Researcher: The target is a PqqD family protein from the Bacteroidota/Chlorobiota group.

Target sequence: MPIEKSYQRISNSVSGLLDDELVMMDIEKGKYFSLNIVATHIWEYIKEPRTFPEICDYLLSEYDVDEATCKKEVSELITELEKLGLVLRK

Starting nanobody, numbered sequentially: DVQLQASGGGSVQAGGSLRLSCVASQNIFTFFAMGWYRQVPGSQRERVALIYGRKTEYAGSVEGRFTISRDNAKNSIYLQMNNLKPEDSAVYYCRADLIRSYWGQGTQVTVSS

Co-folded model of the target and the binder:
């Protein structure tokens, strides 16, 4: 079986919504950060494990954006969320 | 580096109209979403209008009076504001979204009664 990497958000209760945009607190650093509407939609979509192509296809179906931009932006978001420990690779 | 330049603010009497413009430093069809926000002193910025995909969304207080639009050839979005009320007085900001958001400088709208 080929191993495709999936990404899943951690279960975390340190969040809320402001104008349908997610606001989170990084307790260890005492910082707030937010996900805009697009990043929040990705965050909701990865409640279940999703591969990188699945995340990109989701966005391409929801937004009128070119594939190259979509791939670049999703990669950047997933990388940042992994760095913050908010997303697990499976 | 994304830069946004908002303009078109000014003073009008209640019932008047204004059209705001926001010019982006890159093609606007590369953004997932764009929108207009406004802020009065002492308050948080509030979303006024949003455009993404083939959808538009408006704050309830402006629905039916304001129209957001875009012109890809000019790398611009607009906010047509009709039937203006004194409570619409604010600094108006445009925003463009990739996975991060980019803000323009504000343009002042003042509606006198």
């Amino acid at each position: 079986m080929p191993i495709e990497k999936s990404y899943q958000r951690i279960s975390n209760s340190v969040s809320g919504l402001l104008d349908d945009e997610l606001v989170m607190m990084d307790i260890e650093k005492g910082k707030y950060f937010s996900l805009n509407i697009v990043a929040t939609h990705i965050w909701e979509y990865i409640k279940e494990p999703r591969t990188f192509p699945e995340i990109c296809d989701y966005l391409l179906s929801e937004y009128d954006v070119d594939e190259a931009t979509c791939k670049k932006e999703v990669s950047e978001l997933i990388t940042e969320l992994e760095k913050l420990g908010l997303v697990l690779r499976k | 580096d994304v830069q946004l330049q908002a303009s078109g603010g000014g003073s009008v009497q209640a019932g008047g109209s204004l059209r705001l413009s926001c010019v982006a430093s890159q093609n606007i069809f590369t953004f997932f979403a764009m929108g207009w926000y406004r802020q009065v002193p002492g308050s948080q910025r509030e979303r006024v209008a949003l455009i993404y995909g083939r959808k538009t969304e408006y704050a309830g207080s402006v629905e039916g009076r304001f129209t957001i639009s875009r012109d890809n050839a000019k790398n611009s979005i607009y906010l047509q504001m009709n039937n203006l009320k004194p409570e619409d007085s604010a600094v108006y900001y445009c925003r463009a979204d990739l996975i991060r958001s980019y803000w323009g400088q504000g343009t002042q709208v003042t509606v006198s009664s």

Modeller: All structures and binding outcomes here are computed predictions, not laboratory measurements.

Researcher: The first trial is Y52K+D97T. The nanobody's Y52 rests against target Y63, while its D97 touches target N36 and lies near the similarly charged E21.

Modeller: The pair is predicted to be very harmful. No reliable complex emerges, so any benefit from removing that repulsion is hidden, and neither change can be singled out.

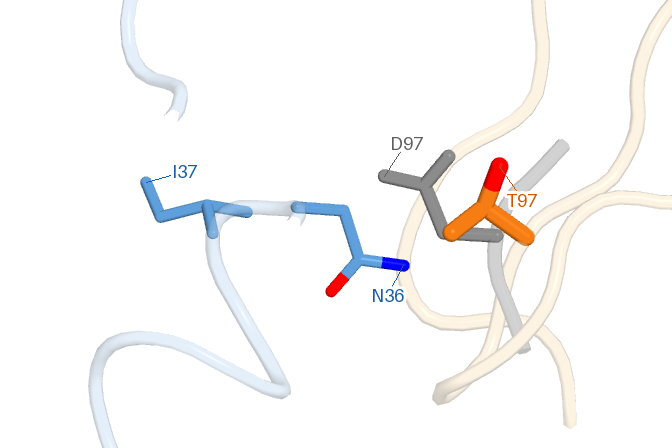
D97T near target N36 and I37, with the old side chain gray, the new one orange and target residues blue. In every panel, a dashed line is a polar contact in that particular model; the description keeps to bonds found in a majority of the models.

Researcher: What about I28N+D97Y+L98N? I28 has no consistent partner, D97 sits as before, and L98 lies against target E73 while its backbone hydrogen-bonds to target N36.

Modeller: This scores far below the starting design, and its placement is uncertain. Tyrosine may crowd the CDR3 loop, but that is only a guess.

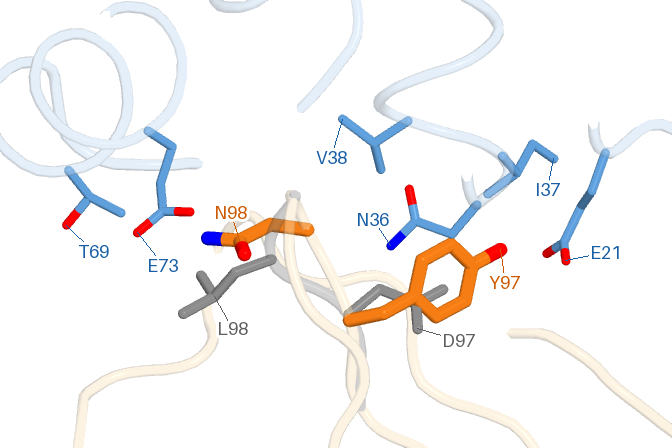
L98N and D97Y overlaid on the earlier pose, near target E21, N36, I37, V38, T69 and E73.

Researcher: And G53S? That CDR2 glycine only grazes target E62 and D64.

Modeller: It is predicted to bind better and becomes the running best. The serine settles against target Y63, probably adding contact while restraining a flexible loop.

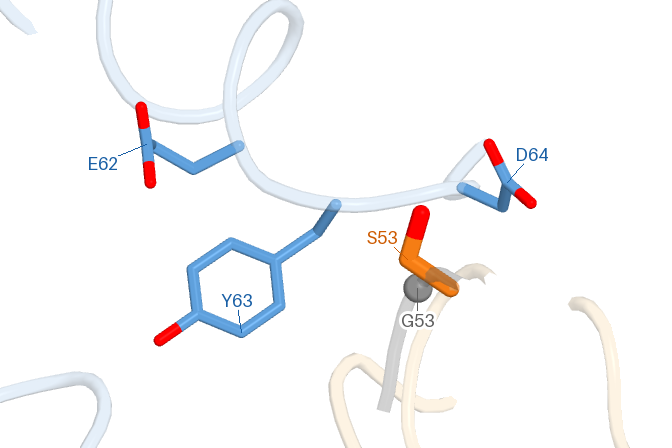
G53S beside target E62, Y63 and D64.

Researcher: Next is T30S+F31I+I99T. In CDR1, T30 brushes target V65, D66 and T69, and F31 brushes target D64. I99 packs against target E73 and L77, with backbone hydrogen bonds to N36 and E73.

Modeller: The combination is predicted to be beneficial and is carried forward. T99 loses the N36 bond but keeps the other contacts and adds a side-chain hydrogen bond to E73. Threonine plausibly suits this spot, offering a hydroxyl to the acid and a methyl to the leucine. S30 and I31 touch only lightly, while the nanobody's F29 now meets target D64 and bonds backbone to backbone with D66. The credit cannot be divided.

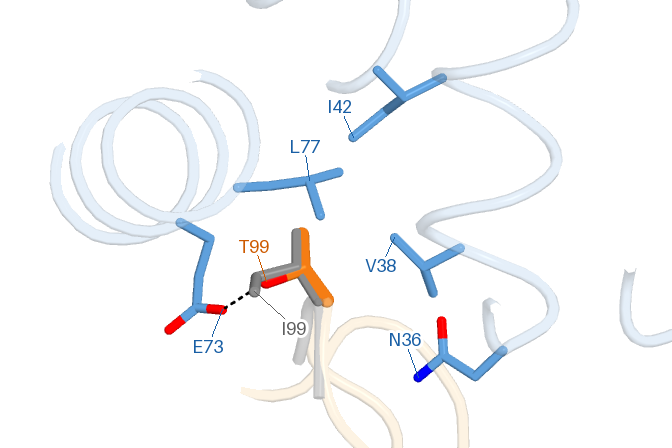
I99T among target N36, V38, I42, E73 and L77.

Researcher: How does F32L fare? This CDR1 ring nestles among target V38, L59, Y63, V65 and E73.

Modeller: The variant is expected to be a weaker binder. Leucine keeps V38, Y63 and V65 but no longer reaches L59 or E73, and the nanobody's F29 loses its backbone bond. This largely hydrophobic pocket seems to need the bigger ring.

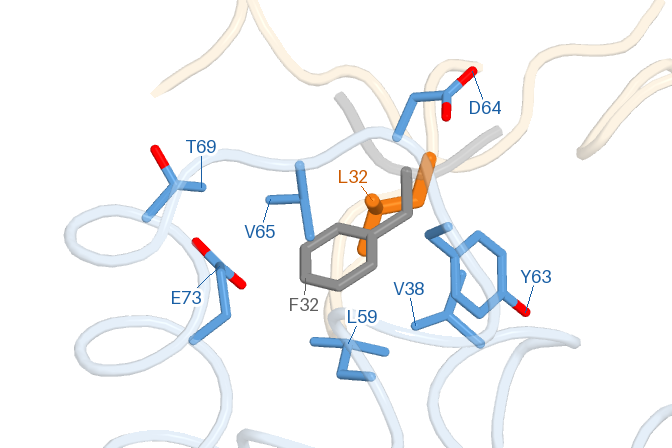
F32L among target V38, L59, Y63, D64, V65, T69 and E73.

Researcher: Consider A33T+D97S. A33 hardly reaches target Y63, and D97 now just skims target N36, I37 and V38.

Modeller: Together they are predicted to be strongly deleterious, leaving no dependable binding geometry. Such faint original contacts do not explain the loss.

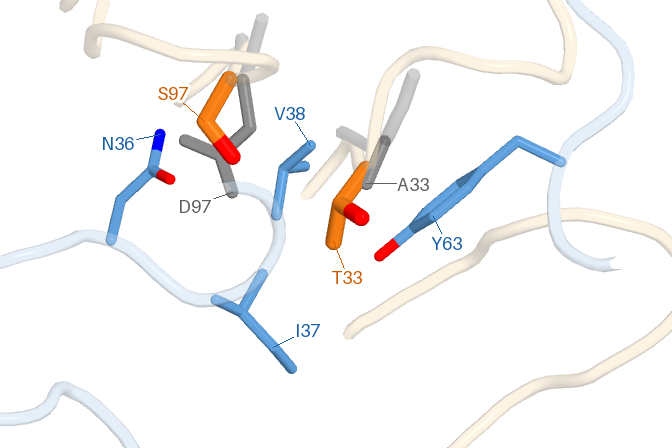
D97S and A33T overlaid on the earlier pose, near target N36, I37, V38 and Y63.

Researcher: What of L98E alone? The leucine still leans on target E73, its backbone bonded to target N36.

Modeller: It is predicted to bind much worse, and the complex is poorly defined. A likely cause is repulsion between the new carboxylate and E73.

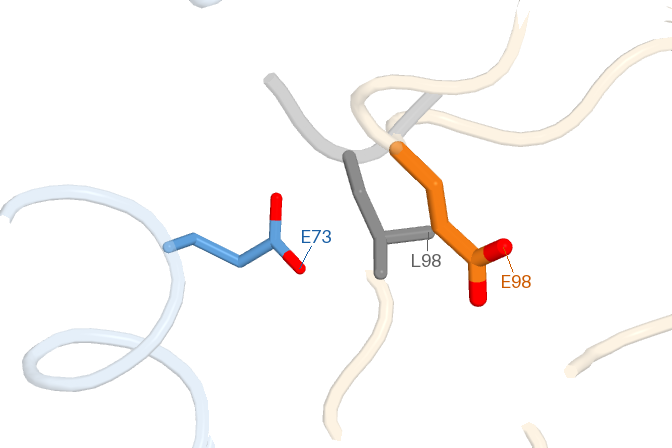
L98E overlaid on the earlier pose, beside target E73.

Researcher: Now F29S+A33I. F29 has its packing against target D64 and backbone bond to D66, and A33 remains at the edge of target Y63.

Modeller: This scores above the running best and replaces it. I33 packs against target I37, V38 and Y63, apparently covering hydrophobic surface that alanine leaves open. S29 only grazes target D64 and V65, but neighbouring S30 gains a hydrogen bond to target D66. The nanobody's R47 loses a salt bridge to target D20.

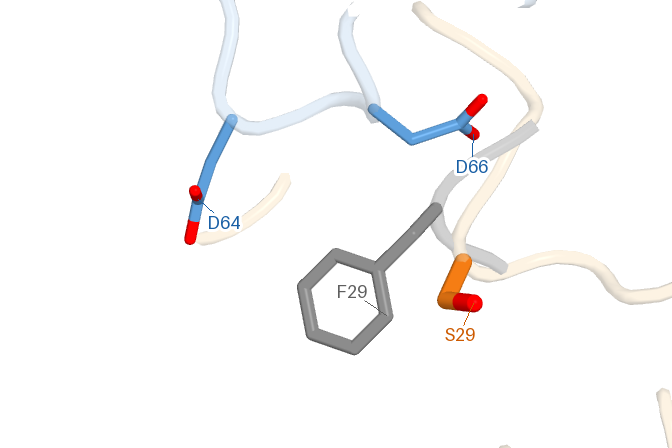
F29S near target D64 and D66.

Researcher: What happens with S30T, given that serine's hydrogen bond to target D66?

Modeller: The change is predicted to be neutral, so serine stays. Threonine merely brushes target V65, D66 and T69, which suggests the bond contributes little.

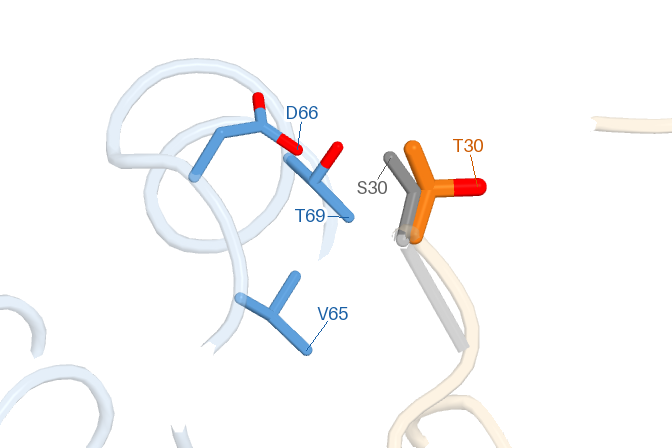
S30T beside target V65, D66 and T69.

Researcher: Take I31V+L50I+D97E. I31 lightly touches target V65, L50 lightly touches target I37, and D97 lies near the like charge of target E21.

Modeller: The set is predicted to be harmful. V31 and I50 remain peripheral, while E97 reaches target N36 and I37, bonding to the latter's backbone, yet stays near E21. The nanobody's R47 regains target D20, and its S53 bonds to the backbone of target E62 and D64. However, F32 loses a contact it has acquired with target C70. Poorer seating of that ring might outweigh the added polar contacts.

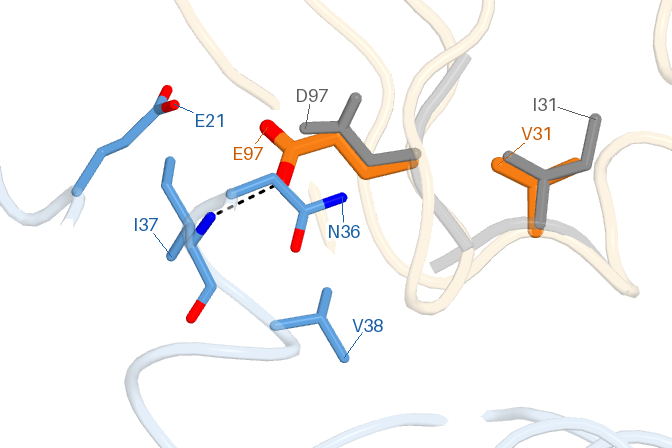
D97E and I31V, shown with target E21, N36, I37 and V38.

Researcher: And the reversal S29F? The serine makes only glancing contact with target D64 and V65.

Modeller: It scores below the running best, so serine itself helps when I33 is present. F29 recovers its D64 packing and backbone bond to target D66, and R47 its salt bridge. But S30 trades its hydrogen bond for packing on target T69, and F32 loses target C70. Since S30T drops that bond at no apparent cost, the placement of F32 seems the likelier explanation.

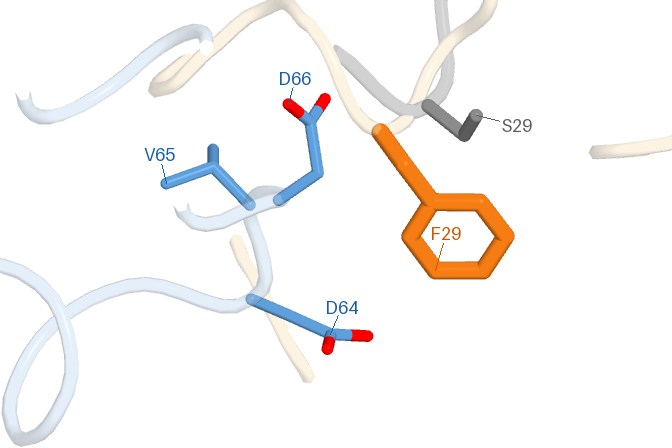
S29F beside target D64, V65 and D66.

Researcher: How about S29G+L98P+T99S? S29 skims target D64 and V65, L98 contacts target N36 and E73, and T99 bonds to E73 and packs against it and L77.

Modeller: This is expected to be a far weaker binder, with no trustworthy placement. Proline lacks a backbone NH and could distort CDR3, though the extra flexibility of glycine or the missing threonine methyl may also matter.

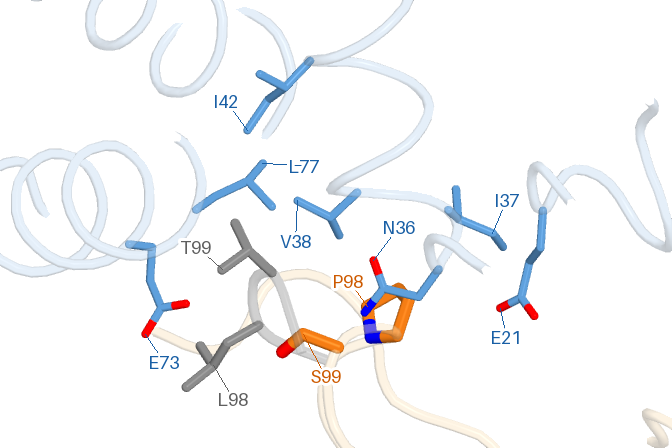
T99S and L98P overlaid on the earlier pose, near target E21, N36, I37, V38, I42, E73 and L77.

Researcher: Then F32I+I33M+L98W. F32 fills its pocket down to target C70, I33 covers target I37, V38 and Y63, and L98 lies on target E73.

Modeller: The predicted effect is severely deleterious, and no convincing complex forms. All the replacements are hydrophobic, so shape probably matters too, although the culprit is unclear.

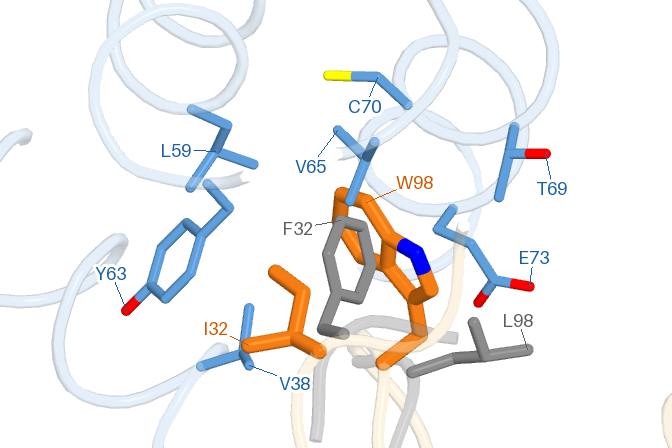
F32I and L98W, shown with target V38, L59, Y63, V65, T69, C70 and E73.

Researcher: What about F32H+Y52D? Both original rings pack against target Y63, with F32 occupying the pocket beside it.

Modeller: The variant is predicted to bind far worse. H32 keeps target V38, L59, Y63 and V65 but loses C70 and E73, while D52 scarcely reaches Y63. The nanobody's S53 and R54 gain hydrogen bonds to target D64 and the S61 backbone, respectively. A polar ring in a greasy pocket and another acid facing an acidic surface could both be costly.

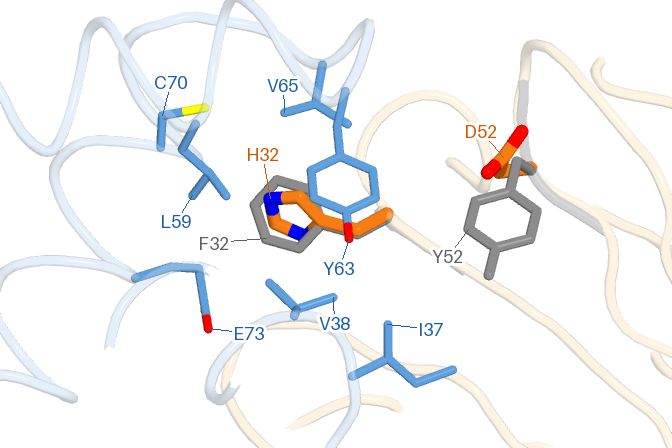
F32H and Y52D, shown with target I37, V38, L59, Y63, V65, C70 and E73.

Researcher: Next, L98N+T99I. Both original residues pack against target E73. L98 also bonds to target N36, while T99 bonds to E73 and touches L77.

Modeller: This is predicted to be deleterious. N98 preserves leucine's contacts, and I99 adds target E76 and a backbone bond to N36, but cannot make threonine's side-chain bond to E73. That loss may matter, as may the smaller, polar side chain at position 98.

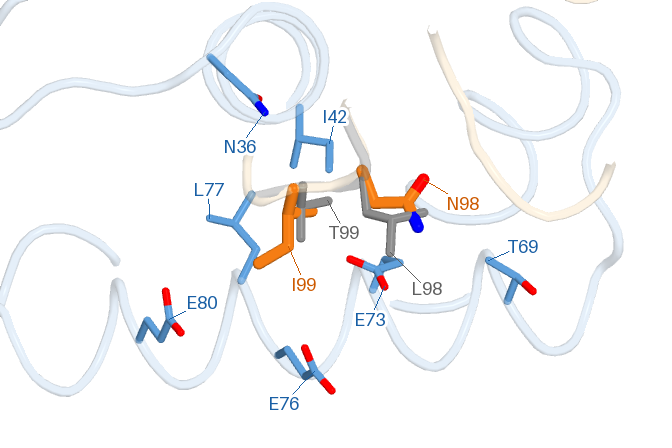
T99I and L98N near target N36, I42, T69, E73, E76, L77 and E80.

Researcher: And Y52S by itself, replacing the ring that rests on target Y63?

Modeller: It is predicted to be harmless, but offers no gain, so tyrosine stays. S52 has no lasting target contact, while S53 and R54 form the same new bonds as with F32H+Y52D, perhaps compensating. The ring looks dispensable, which points to H32 or the added charge in that earlier pair.

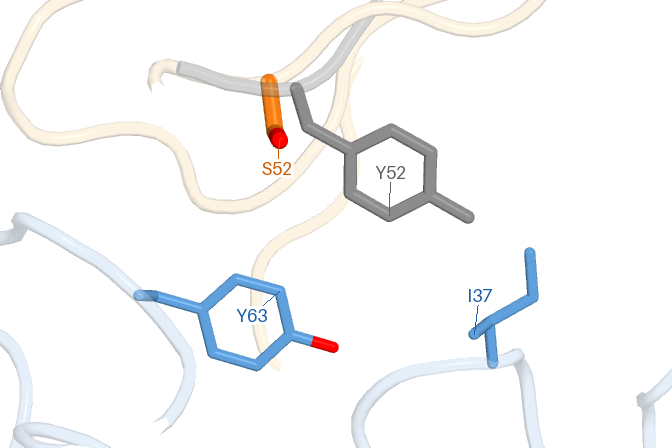
Y52S near target I37 and Y63.

Researcher: What about L98R+T99I+R100K? L98 and T99 contact target N36, E73 and L77 as before, and the backbone of R100 bonds to N36.

Modeller: This scores below the running best. R98 keeps leucine's contacts without forming a salt bridge to target E73. I99 adds target A39 and a backbone bond to N36, but again lacks the hydroxyl. K100 only grazes target N36 and E80, and S30 loses its bond to target D66. The recurring loss of threonine is suggestive, though never isolated.

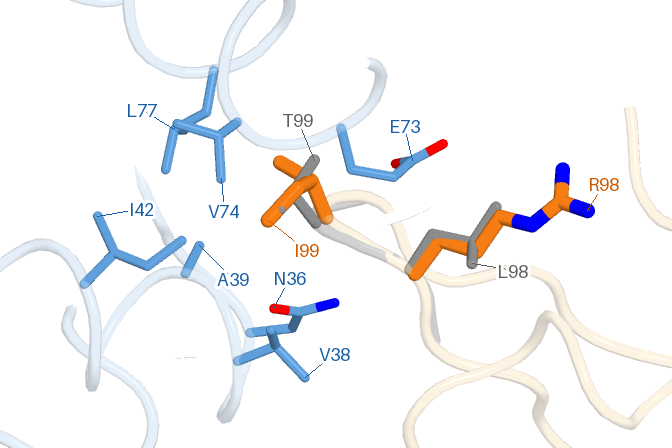
T99I and L98R near target N36, V38, A39, I42, E73, V74 and L77.

Researcher: Which design is best overall, and what does this target want?

Modeller: It carries F29S+T30S+F31I+A33I+G53S+I99T and is predicted to bind far better than the start, with a confidently modelled interface.

Final sequence: DVQLQASGGGSVQAGGSLRLSCVASQNISSIFIMGWYRQVPGSQRERVALIYSRKTEYAGSVEGRFTISRDNAKNSIYLQMNNLKPEDSAVYYCRADLTRSYWGQGTQVTVSS

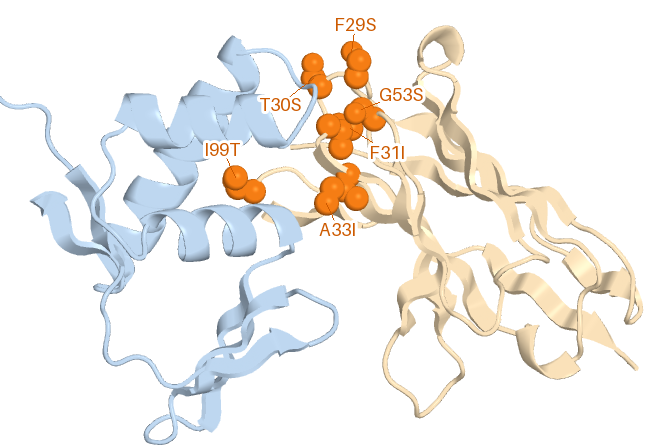
The final complex, with the target pale blue, the nanobody pale orange and side chains that differ from the start as orange spheres.

Modeller: The predictions favor a hydrophobic centre, with the nanobody's F32 filling the pocket of target V38, L59, Y63, V65, C70 and E73, and I33 covering I37, V38 and Y63. Nearby, they favor serine over phenylalanine at binder position 29 and over glycine at 53. Positions 30 and 52 tolerate threonine and serine, respectively.

In CDR3, the preferred design uses L98, R100 and S101 to hydrogen-bond to target N36, and the T99 hydroxyl to engage target E73. Its R47 and R95 pair with target E21. Those positive charges may offset the nanobody's D97, whose replacements all score lower, though always alongside other changes.

The predictions argue against a smaller or polar residue at binder position 32 and an acid at 98, and against assuming that extra peripheral bonds make up for a poorly filled pocket.